The target is a type II toxin-antitoxin system RelE/ParE family toxin from Alphaproteobacteria.

Target sequence: MGYRFSEQALNDADALYQSSLDQFGPRAAERYFAFMLNAAQFAADHPLASPERTGSSIPLRVRYFGAHLLVYQTVEGGIVIQRIFHQNQDWFDLL

Starting minibinder sequence: DNLFKFLSRFLTPEETEIFKKGVDEHVKKYGEYRKKDPEYANMTLKRFRQIIQIRLFLLIMAESQ

Computed backbone of the complex, before any changes:
Amino acid sequence: MGYRFSEQALNDADALYQSSLDQFGPRAAERYFAFMLNAAQFAADHPLASPERTGSSIPLRVRYFGAHLLVYQTVEGGIVIQRIFHQNQDWFDLL
Amino acid sequence: DNLFKFLSRFLTPEETEIFKKGVDEHVKKYGEYRKKDPEYANMTLKRFRQIIQIRLFLLIMAESQ
């Protein structure tokens, strides 16, 4: 099972890397980016492990990694990661 | 480039060639991006290369699955 990033998620991933780089340096940013990739693969391999979020006509699911989360939906053949948020954001309101 | 080497660890040799070629091609157009796109107008080359590397890497990963 595979994953792909929406255009918004590509921007979120870049912002995540840049923020990690600026705050903690390149080694930490690389480790955290790998952590994100592992979370994405886990969600792709176990798409129903996370419960659906209500309030949308499209079923959205959340997978946490560190202080962040992936918002994704299941599709034929895998998942689409729609957004990456920091857990302290009002991320549900931003969907 | 440290980011390129790091991301390449997740790729096959064939994918790494596609990745490198794609990054190089976009970086050659950095001047065009700055002139034509407000998002890139004040962006350094280093920042631009970073964005290109992240985006292309994730697109290649999607194709490999």

Structures and binding changes alike are computed, not measured, and reflect how a model rates each variant's interface.

## Ile54 to Val

The first variant changes the binder's Ile54 to Val. Ile54 sits in helix 3 and rests against the target's Ala13, Asp14, Tyr17 and Phe33.

The mutation is predicted to weaken binding sharply, so the starting sequence remains the working design. Valine keeps the other contacts but no longer reaches Tyr17. It is only one carbon smaller than isoleucine, which suggests that this site needs a close fit as well as a hydrophobic side chain.

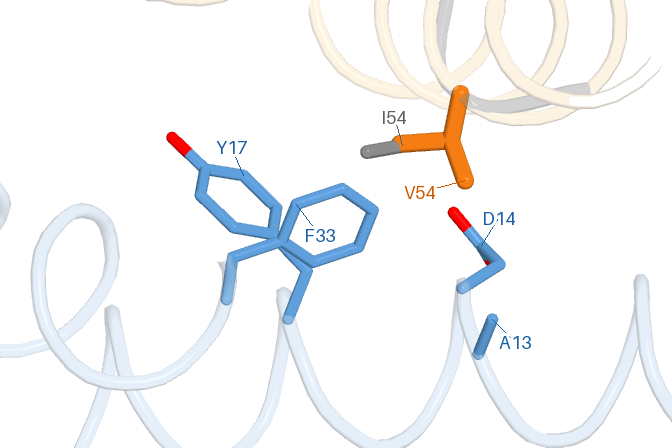
Ile54 to Val, with the old side chain in gray, the new one in orange, and target residues Ala13, Asp14, Tyr17 and Phe33 in blue. In every panel, a dashed line is a polar contact in that particular model; the text follows the consensus of the predictions, so the two can differ.

## Arg47 to Asn

Also in helix 3, the binder's Arg47 forms a salt bridge with target Asp14 and lies against Gln18. This variant mutates Arg47 to Asn.

It comes out far behind in the prediction, and the model cannot place the binder with confidence. Asparagine is polar but short and uncharged, so losing the salt bridge is a likely cause.

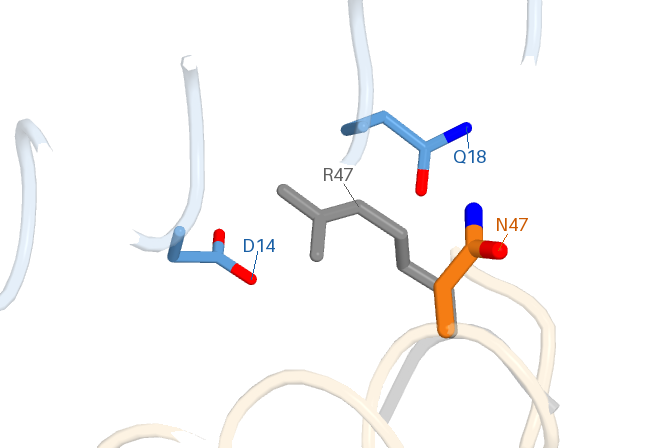
Arg47 to Asn near target Asp14 and Gln18, with the variant laid onto the earlier design's pose.

## Phe10 to Leu

In binder helix 1, Phe10 covers the target's Ala34 and Leu37. Changing Phe10 to Leu trades an aromatic ring for a smaller aliphatic group.

The modelled interface deteriorates. Leucine loses Ala34 and only grazes Leu37, probably because it lacks the reach and broad surface of the ring.

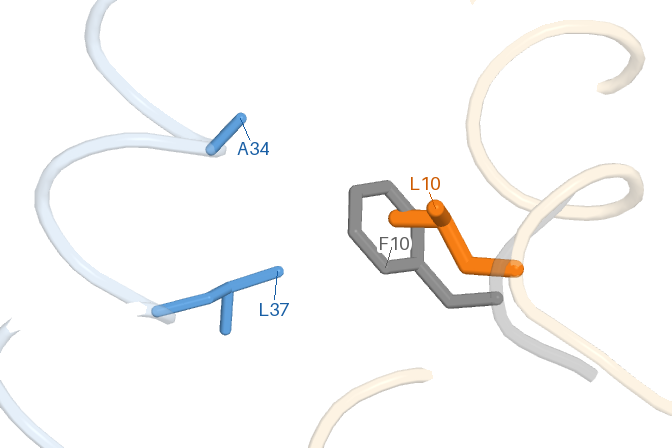
Phe10 to Leu beside target Ala34 and Leu37.

## Phe6 to Glu

One helical turn away, binder Phe6 lies against target Glu30 and Phe33. The mutation here is Phe6 to Glu.

Predicted binding weakens greatly, and no reliable bound arrangement emerges. Glutamate would remove the aromatic contact with Phe33 and bring a negative charge near Glu30. Either effect could contribute.

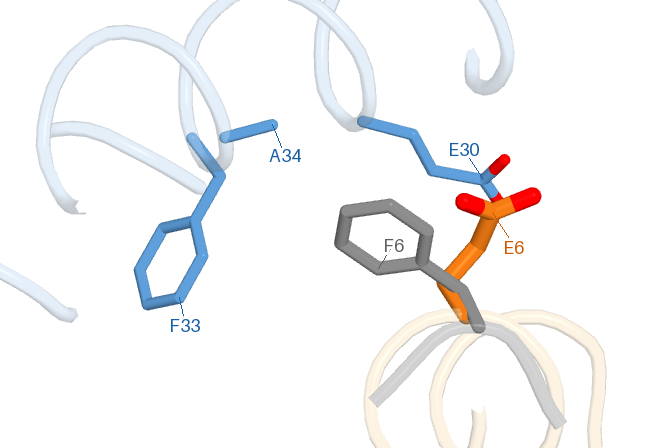
Phe6 to Glu, overlaid on the earlier design's pose, with target Glu30, Phe33 and Ala34.

## Phe10 to Pro

This variant changes binder Phe10 to Pro, again replacing the helix 1 ring that meets target Ala34 and Leu37.

The prediction puts it far behind the working design, with the binder's position uncertain. Proline lacks the backbone amide hydrogen that a helix uses for hydrogen bonding, so it may distort helix 1 in addition to giving up the ring's contacts.

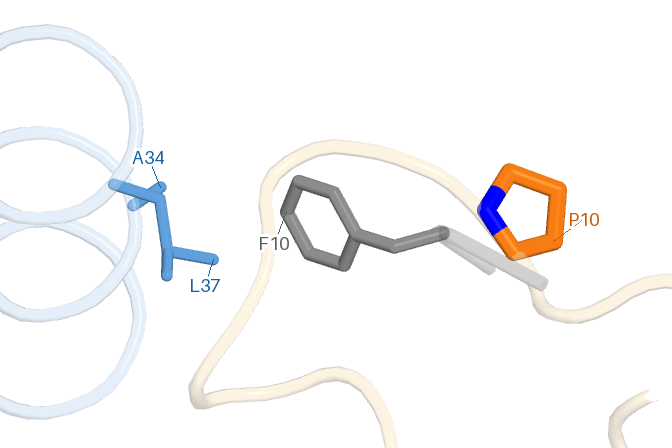
Phe10 to Pro, overlaid on the earlier design's pose, with target Ala34 and Leu37.

## Glu39 to Lys

Glu39 lies in a binder loop and has no consistent contact with the target. Mutating Glu39 to Lys reverses its charge.

The modelled interface improves, and Lys39 enters the working design. The lysine makes a hydrogen bond to target Asn11. That residue lies between Glu7 and Asp14 on one face of a target helix, so a positive charge probably suits the area better than a negative one. A position outside the existing interface can thus supply a new contact.

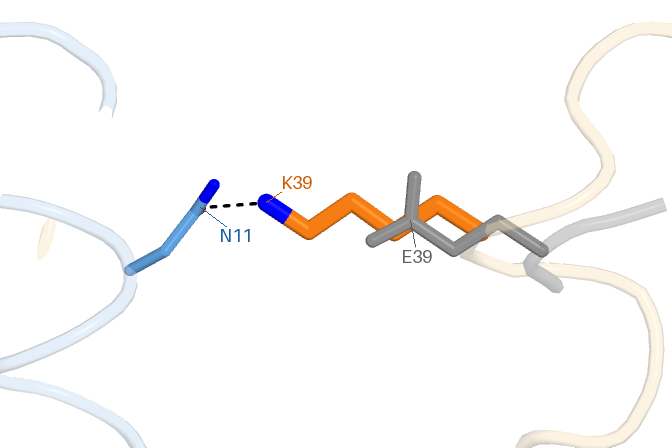
Glu39 to Lys with target Asn11.

## Phe57 to Tyr

Binder Phe57, in helix 3, touches the target's Phe33 and Leu37. Changing Phe57 to Tyr adds a hydroxyl to the tip of its ring.

This variant falls far behind in the prediction. Tyrosine retains Leu37 but loses Phe33. A hydroxyl is costly to bury without a hydrogen-bond partner, and accommodating it may draw the ring out of position on this hydrophobic patch.

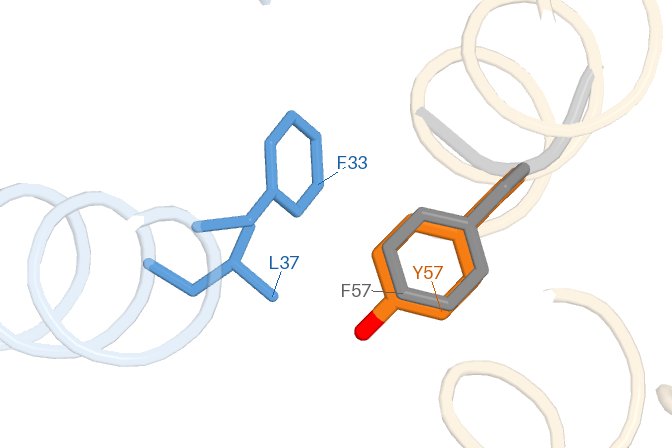
Phe57 to Tyr next to target Phe33 and Leu37.

## Arg47 to Leu

The mutation of binder Arg47 to Leu puts a hydrophobic residue where arginine pairs with target Asp14 and touches Gln18.

The modelled interface deteriorates severely, and the binder shifts on the target. Leu47 now meets target Leu21 and Pro26. In helix 1, binder Leu3 moves from target Tyr17 to Glu30, binder Phe6 loses Glu30 and Phe33, and binder Phe10 picks up target Tyr3 and Gln41. Such widespread changes suggest that the salt bridge helps to position the whole binder.

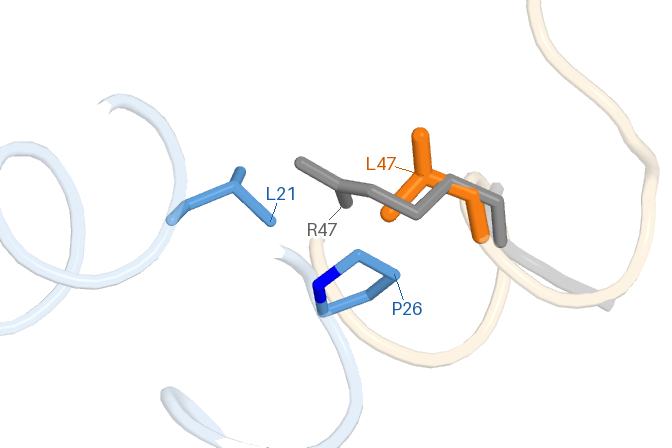
Arg47 to Leu with target Leu21 and Pro26, the old binder laid onto the new pose.

## Arg55 to Val

Arg55 in binder helix 3 forms a salt bridge with target Glu7, hydrogen bonds to Asn11 and leans on Leu10. This variant changes Arg55 to Val.

Binding is predicted to become much weaker. Valine loses both polar interactions and merely brushes Leu10. Arginine appears to serve two purposes here, with a charged tip for polar partners and a long stem for packing, and valine replaces neither well.

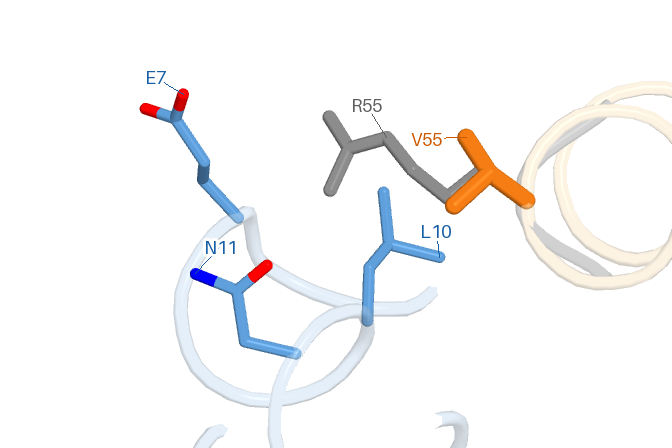
Arg55 to Val with target Glu7, Leu10 and Asn11.

## Ala62 to Lys

Near the end of helix 3, binder Ala62 sits against target Arg4. The next mutation is Ala62 to Lys.

The variant comes out far behind in the prediction. Lysine still touches Arg4 but brings its own positive charge close to the arginine's, making repulsion a likely explanation. Compare position 39, where lysine is favored: the value of a charge depends on its neighbors.

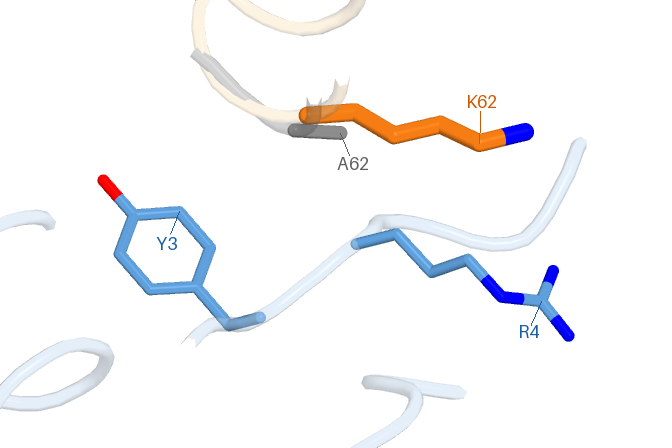
Ala62 to Lys beside target Tyr3 and Arg4.

## Phe6 to Trp

In the current working design, binder Phe6 contacts target Glu30, Phe33 and Ala34. Changing Phe6 to Trp keeps the position aromatic and enlarges it.

The result is a steep deterioration of the modelled interface. Tryptophan touches the same target residues, so the contacts do not explain the loss. Its larger ring system may fit the available space less comfortably.

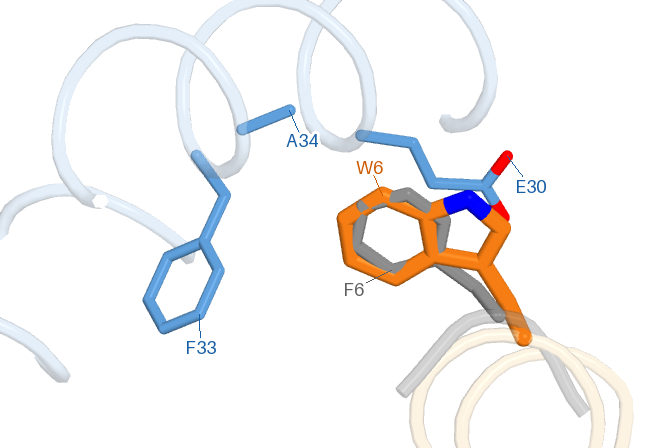
Phe6 to Trp with target Glu30, Phe33 and Ala34.

## Phe6 to Asn

Mutating binder Phe6 to Asn substitutes a small, neutral amide for the ring that faces target Glu30, Phe33 and Ala34.

This is predicted to weaken binding greatly, and the model finds no dependable placement for the binder. Since asparagine is uncharged, repulsion cannot account for every loss at this position. Together, the Glu, Trp and Asn variants suggest a need for a nonpolar side chain of about phenylalanine's size and shape.

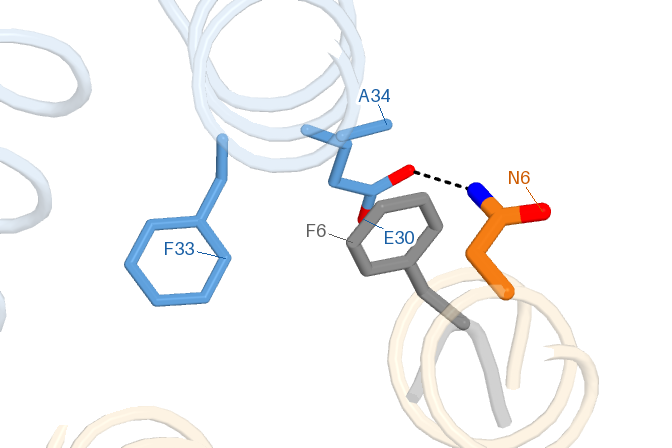
Phe6 to Asn near target Glu30, Phe33 and Ala34.

## Ile54 to Tyr

Binder Ile54 nestles against target Asp14, Tyr17 and Phe33 in the working design. This variant mutates Ile54 to Tyr.

It lands far behind in the prediction, with a pose too uncertain to interpret. The long, rigid ring probably crowds the site. With the smaller valine also disfavored, position 54 seems to tolerate little change of size in either direction.

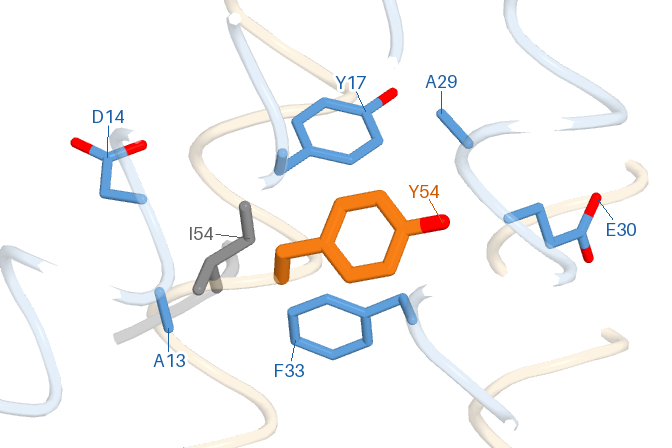
Ile54 to Tyr among target Ala13, Asp14, Tyr17, Ala29, Glu30 and Phe33.

## Lys39 to His

The binder's loop residue Lys39 hydrogen bonds to target Asn11. Changing Lys39 to His gives a shorter side chain that is mostly uncharged at neutral pH.

The modelled interface deteriorates sharply. Histidine makes no lasting contact with the target. Elsewhere, binder Arg47 loses its salt bridge to Asp14 and instead hydrogen bonds to target Gln18. Lysine's reach and charge may therefore support the surrounding polar network as well as its own contact.

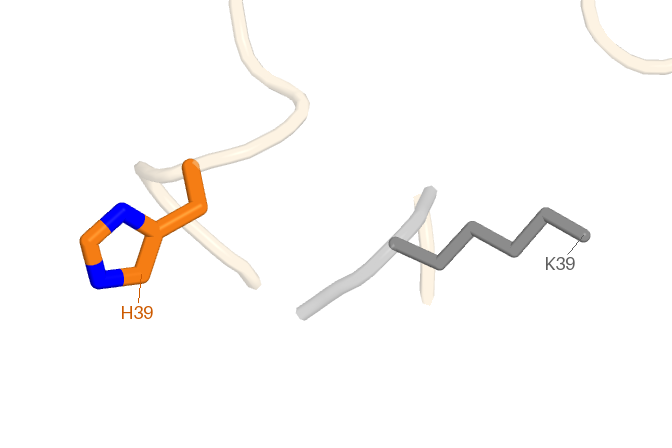
Lys39 to His, with the old binder laid onto the new pose and no target residue near enough to be drawn.

## Leu58 to Ile

Leu58, in binder helix 3, fits against the target's Phe5, Leu10 and Phe33. The mutation of Leu58 to Ile preserves volume while moving the branch point nearer the backbone.

Predicted binding weakens. Isoleucine keeps all the same partners, so the contacts offer no clear cause. Its different branching may make the packing less snug.

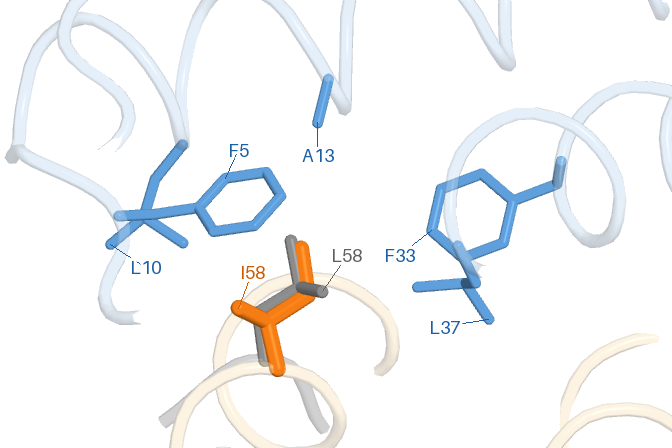
Leu58 to Ile with target Phe5, Leu10, Ala13, Phe33 and Leu37.

## Arg47 to Asn with Lys39 present

The mutation of binder Arg47 to Asn recurs, now in a design that carries Lys39. As before, the arginine pairs with target Asp14 and rests on Gln18.

The variant is far behind in the prediction. Asparagine makes only glancing contact with Gln18, the salt bridge is gone, and binder Gln50 loses its hydrogen bond to Gln18 too. The positive charge in the loop apparently cannot stand in for Arg47.

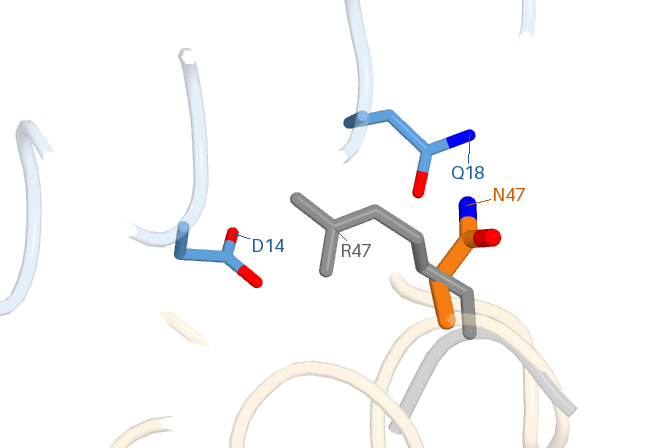
Arg47 to Asn beside target Asp14 and Gln18.

## Leu58 to Phe

Changing binder Leu58 to Phe places an aromatic ring where leucine meets target Phe5, Leu10 and Phe33.

This variant comes out behind in the prediction. Phenylalanine keeps those partners and also reaches target Tyr3, Met36 and Leu37, but the neighboring binder residue Phe57 loses Phe33. The added bulk may disturb packing next door, so touching more of the target need not improve a design.

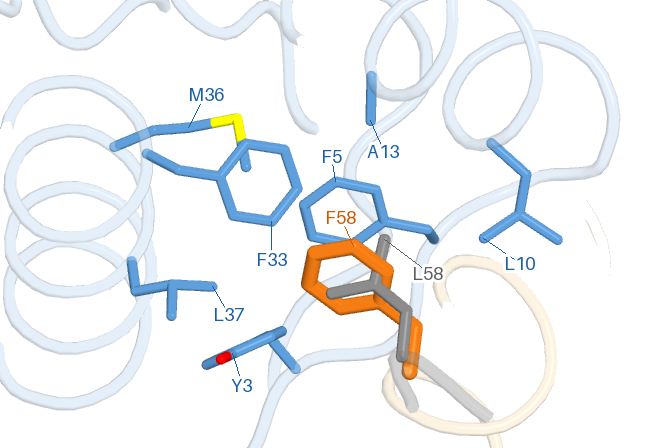
Leu58 to Phe among target Tyr3, Phe5, Leu10, Ala13, Phe33, Met36 and Leu37.

## Leu58 to Tyr

Here the mutation is binder Leu58 to Tyr, which presents a hydroxyl-bearing ring to leucine's partners, target Phe5, Leu10 and Phe33.

A large weakening of binding is predicted, and the binder has no well-defined position. Tyrosine probably combines the crowding of phenylalanine with the cost of burying a polar group. Of the side chains tried at this position, leucine is favored.

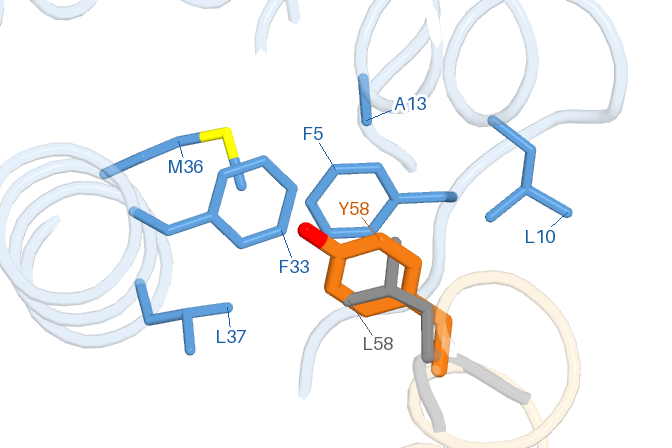
Leu58 to Tyr with target Phe5, Leu10, Ala13, Phe33, Met36 and Leu37.

## Ile51 to Ala

Binder Ile51, in helix 3, lies against target Asp14. Mutating Ile51 to Ala cuts the side chain back to a methyl group.

The change is predicted to strengthen binding, and Ala51 joins Lys39 in the working design. Alanine scarcely reaches Asp14, and binder Arg55 loses its hydrogen bond to target Asn11, so the gain is not obvious from these contacts. Removing a bulky nonpolar group may leave the charged Asp14 more room for water and for Arg47. Alanine also favors helix formation, which could steady helix 3.

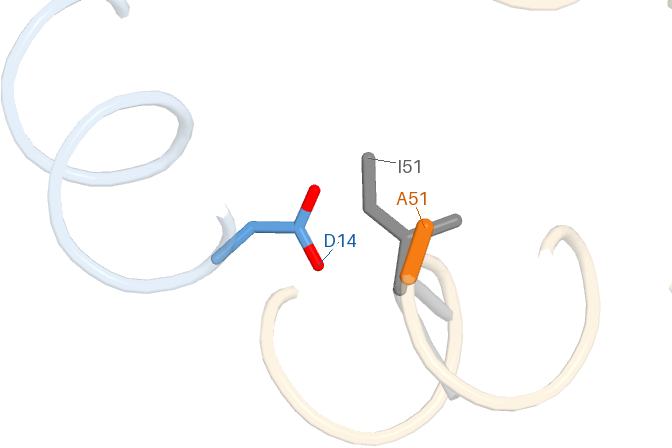
Ile51 to Ala beside target Asp14.

## The final design

The best design overall carries Glu39 to Lys and Ile51 to Ala, and it comes out far ahead of the starting design in the prediction. Its interface is modelled with confidence. In it, binder Lys39 forms a salt bridge with target Glu7 as well as the hydrogen bond to Asn11.

Final sequence: DNLFKFLSRFLTPEETEIFKKGVDEHVKKYGEYRKKDPKYANMTLKRFRQAIQIRLFLLIMAESQ

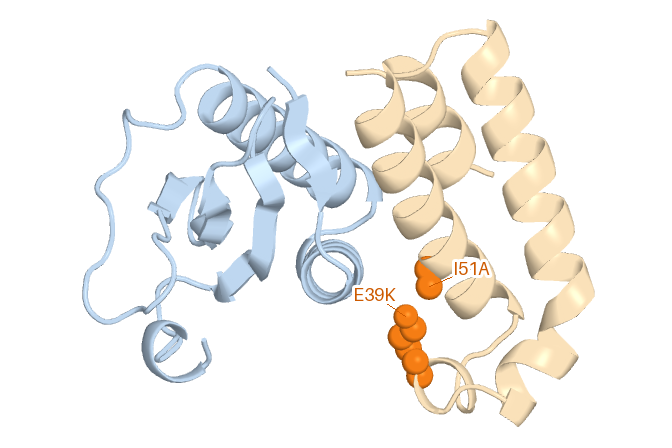
The whole final complex, with the target in pale blue, the binder in pale orange, and the changed side chains Lys39 and Ala51 as orange spheres.

## What this target wants from a binder

The predictions favor closely fitted hydrophobic side chains around target Phe33 and the nearby Leu10, Tyr17 and Leu37. The binder supplies phenylalanine at positions 6, 10 and 57, isoleucine at 54 and leucine at 58. Even conservative replacements at these positions are predicted to weaken binding.

Along the target's Glu7, Asn11 and Asp14, the predictions favor long, positively charged side chains, here the binder's Lys39, Arg47 and Arg55. At binder position 51, beside Asp14, a small alanine is preferred to isoleucine. The binder's Leu3, Leu7, Gln50, Leu59 and Gln65 also touch the target, but no variant tests them.

The predictions argue against shrinking or enlarging the fitted hydrophobic residues, adding polar groups among them, or putting proline at position 10 in helix 1. They also disfavor replacing Lys39, Arg47 or Arg55 with shorter neutral residues, and placing a positive charge at position 62, next to the target's Arg4.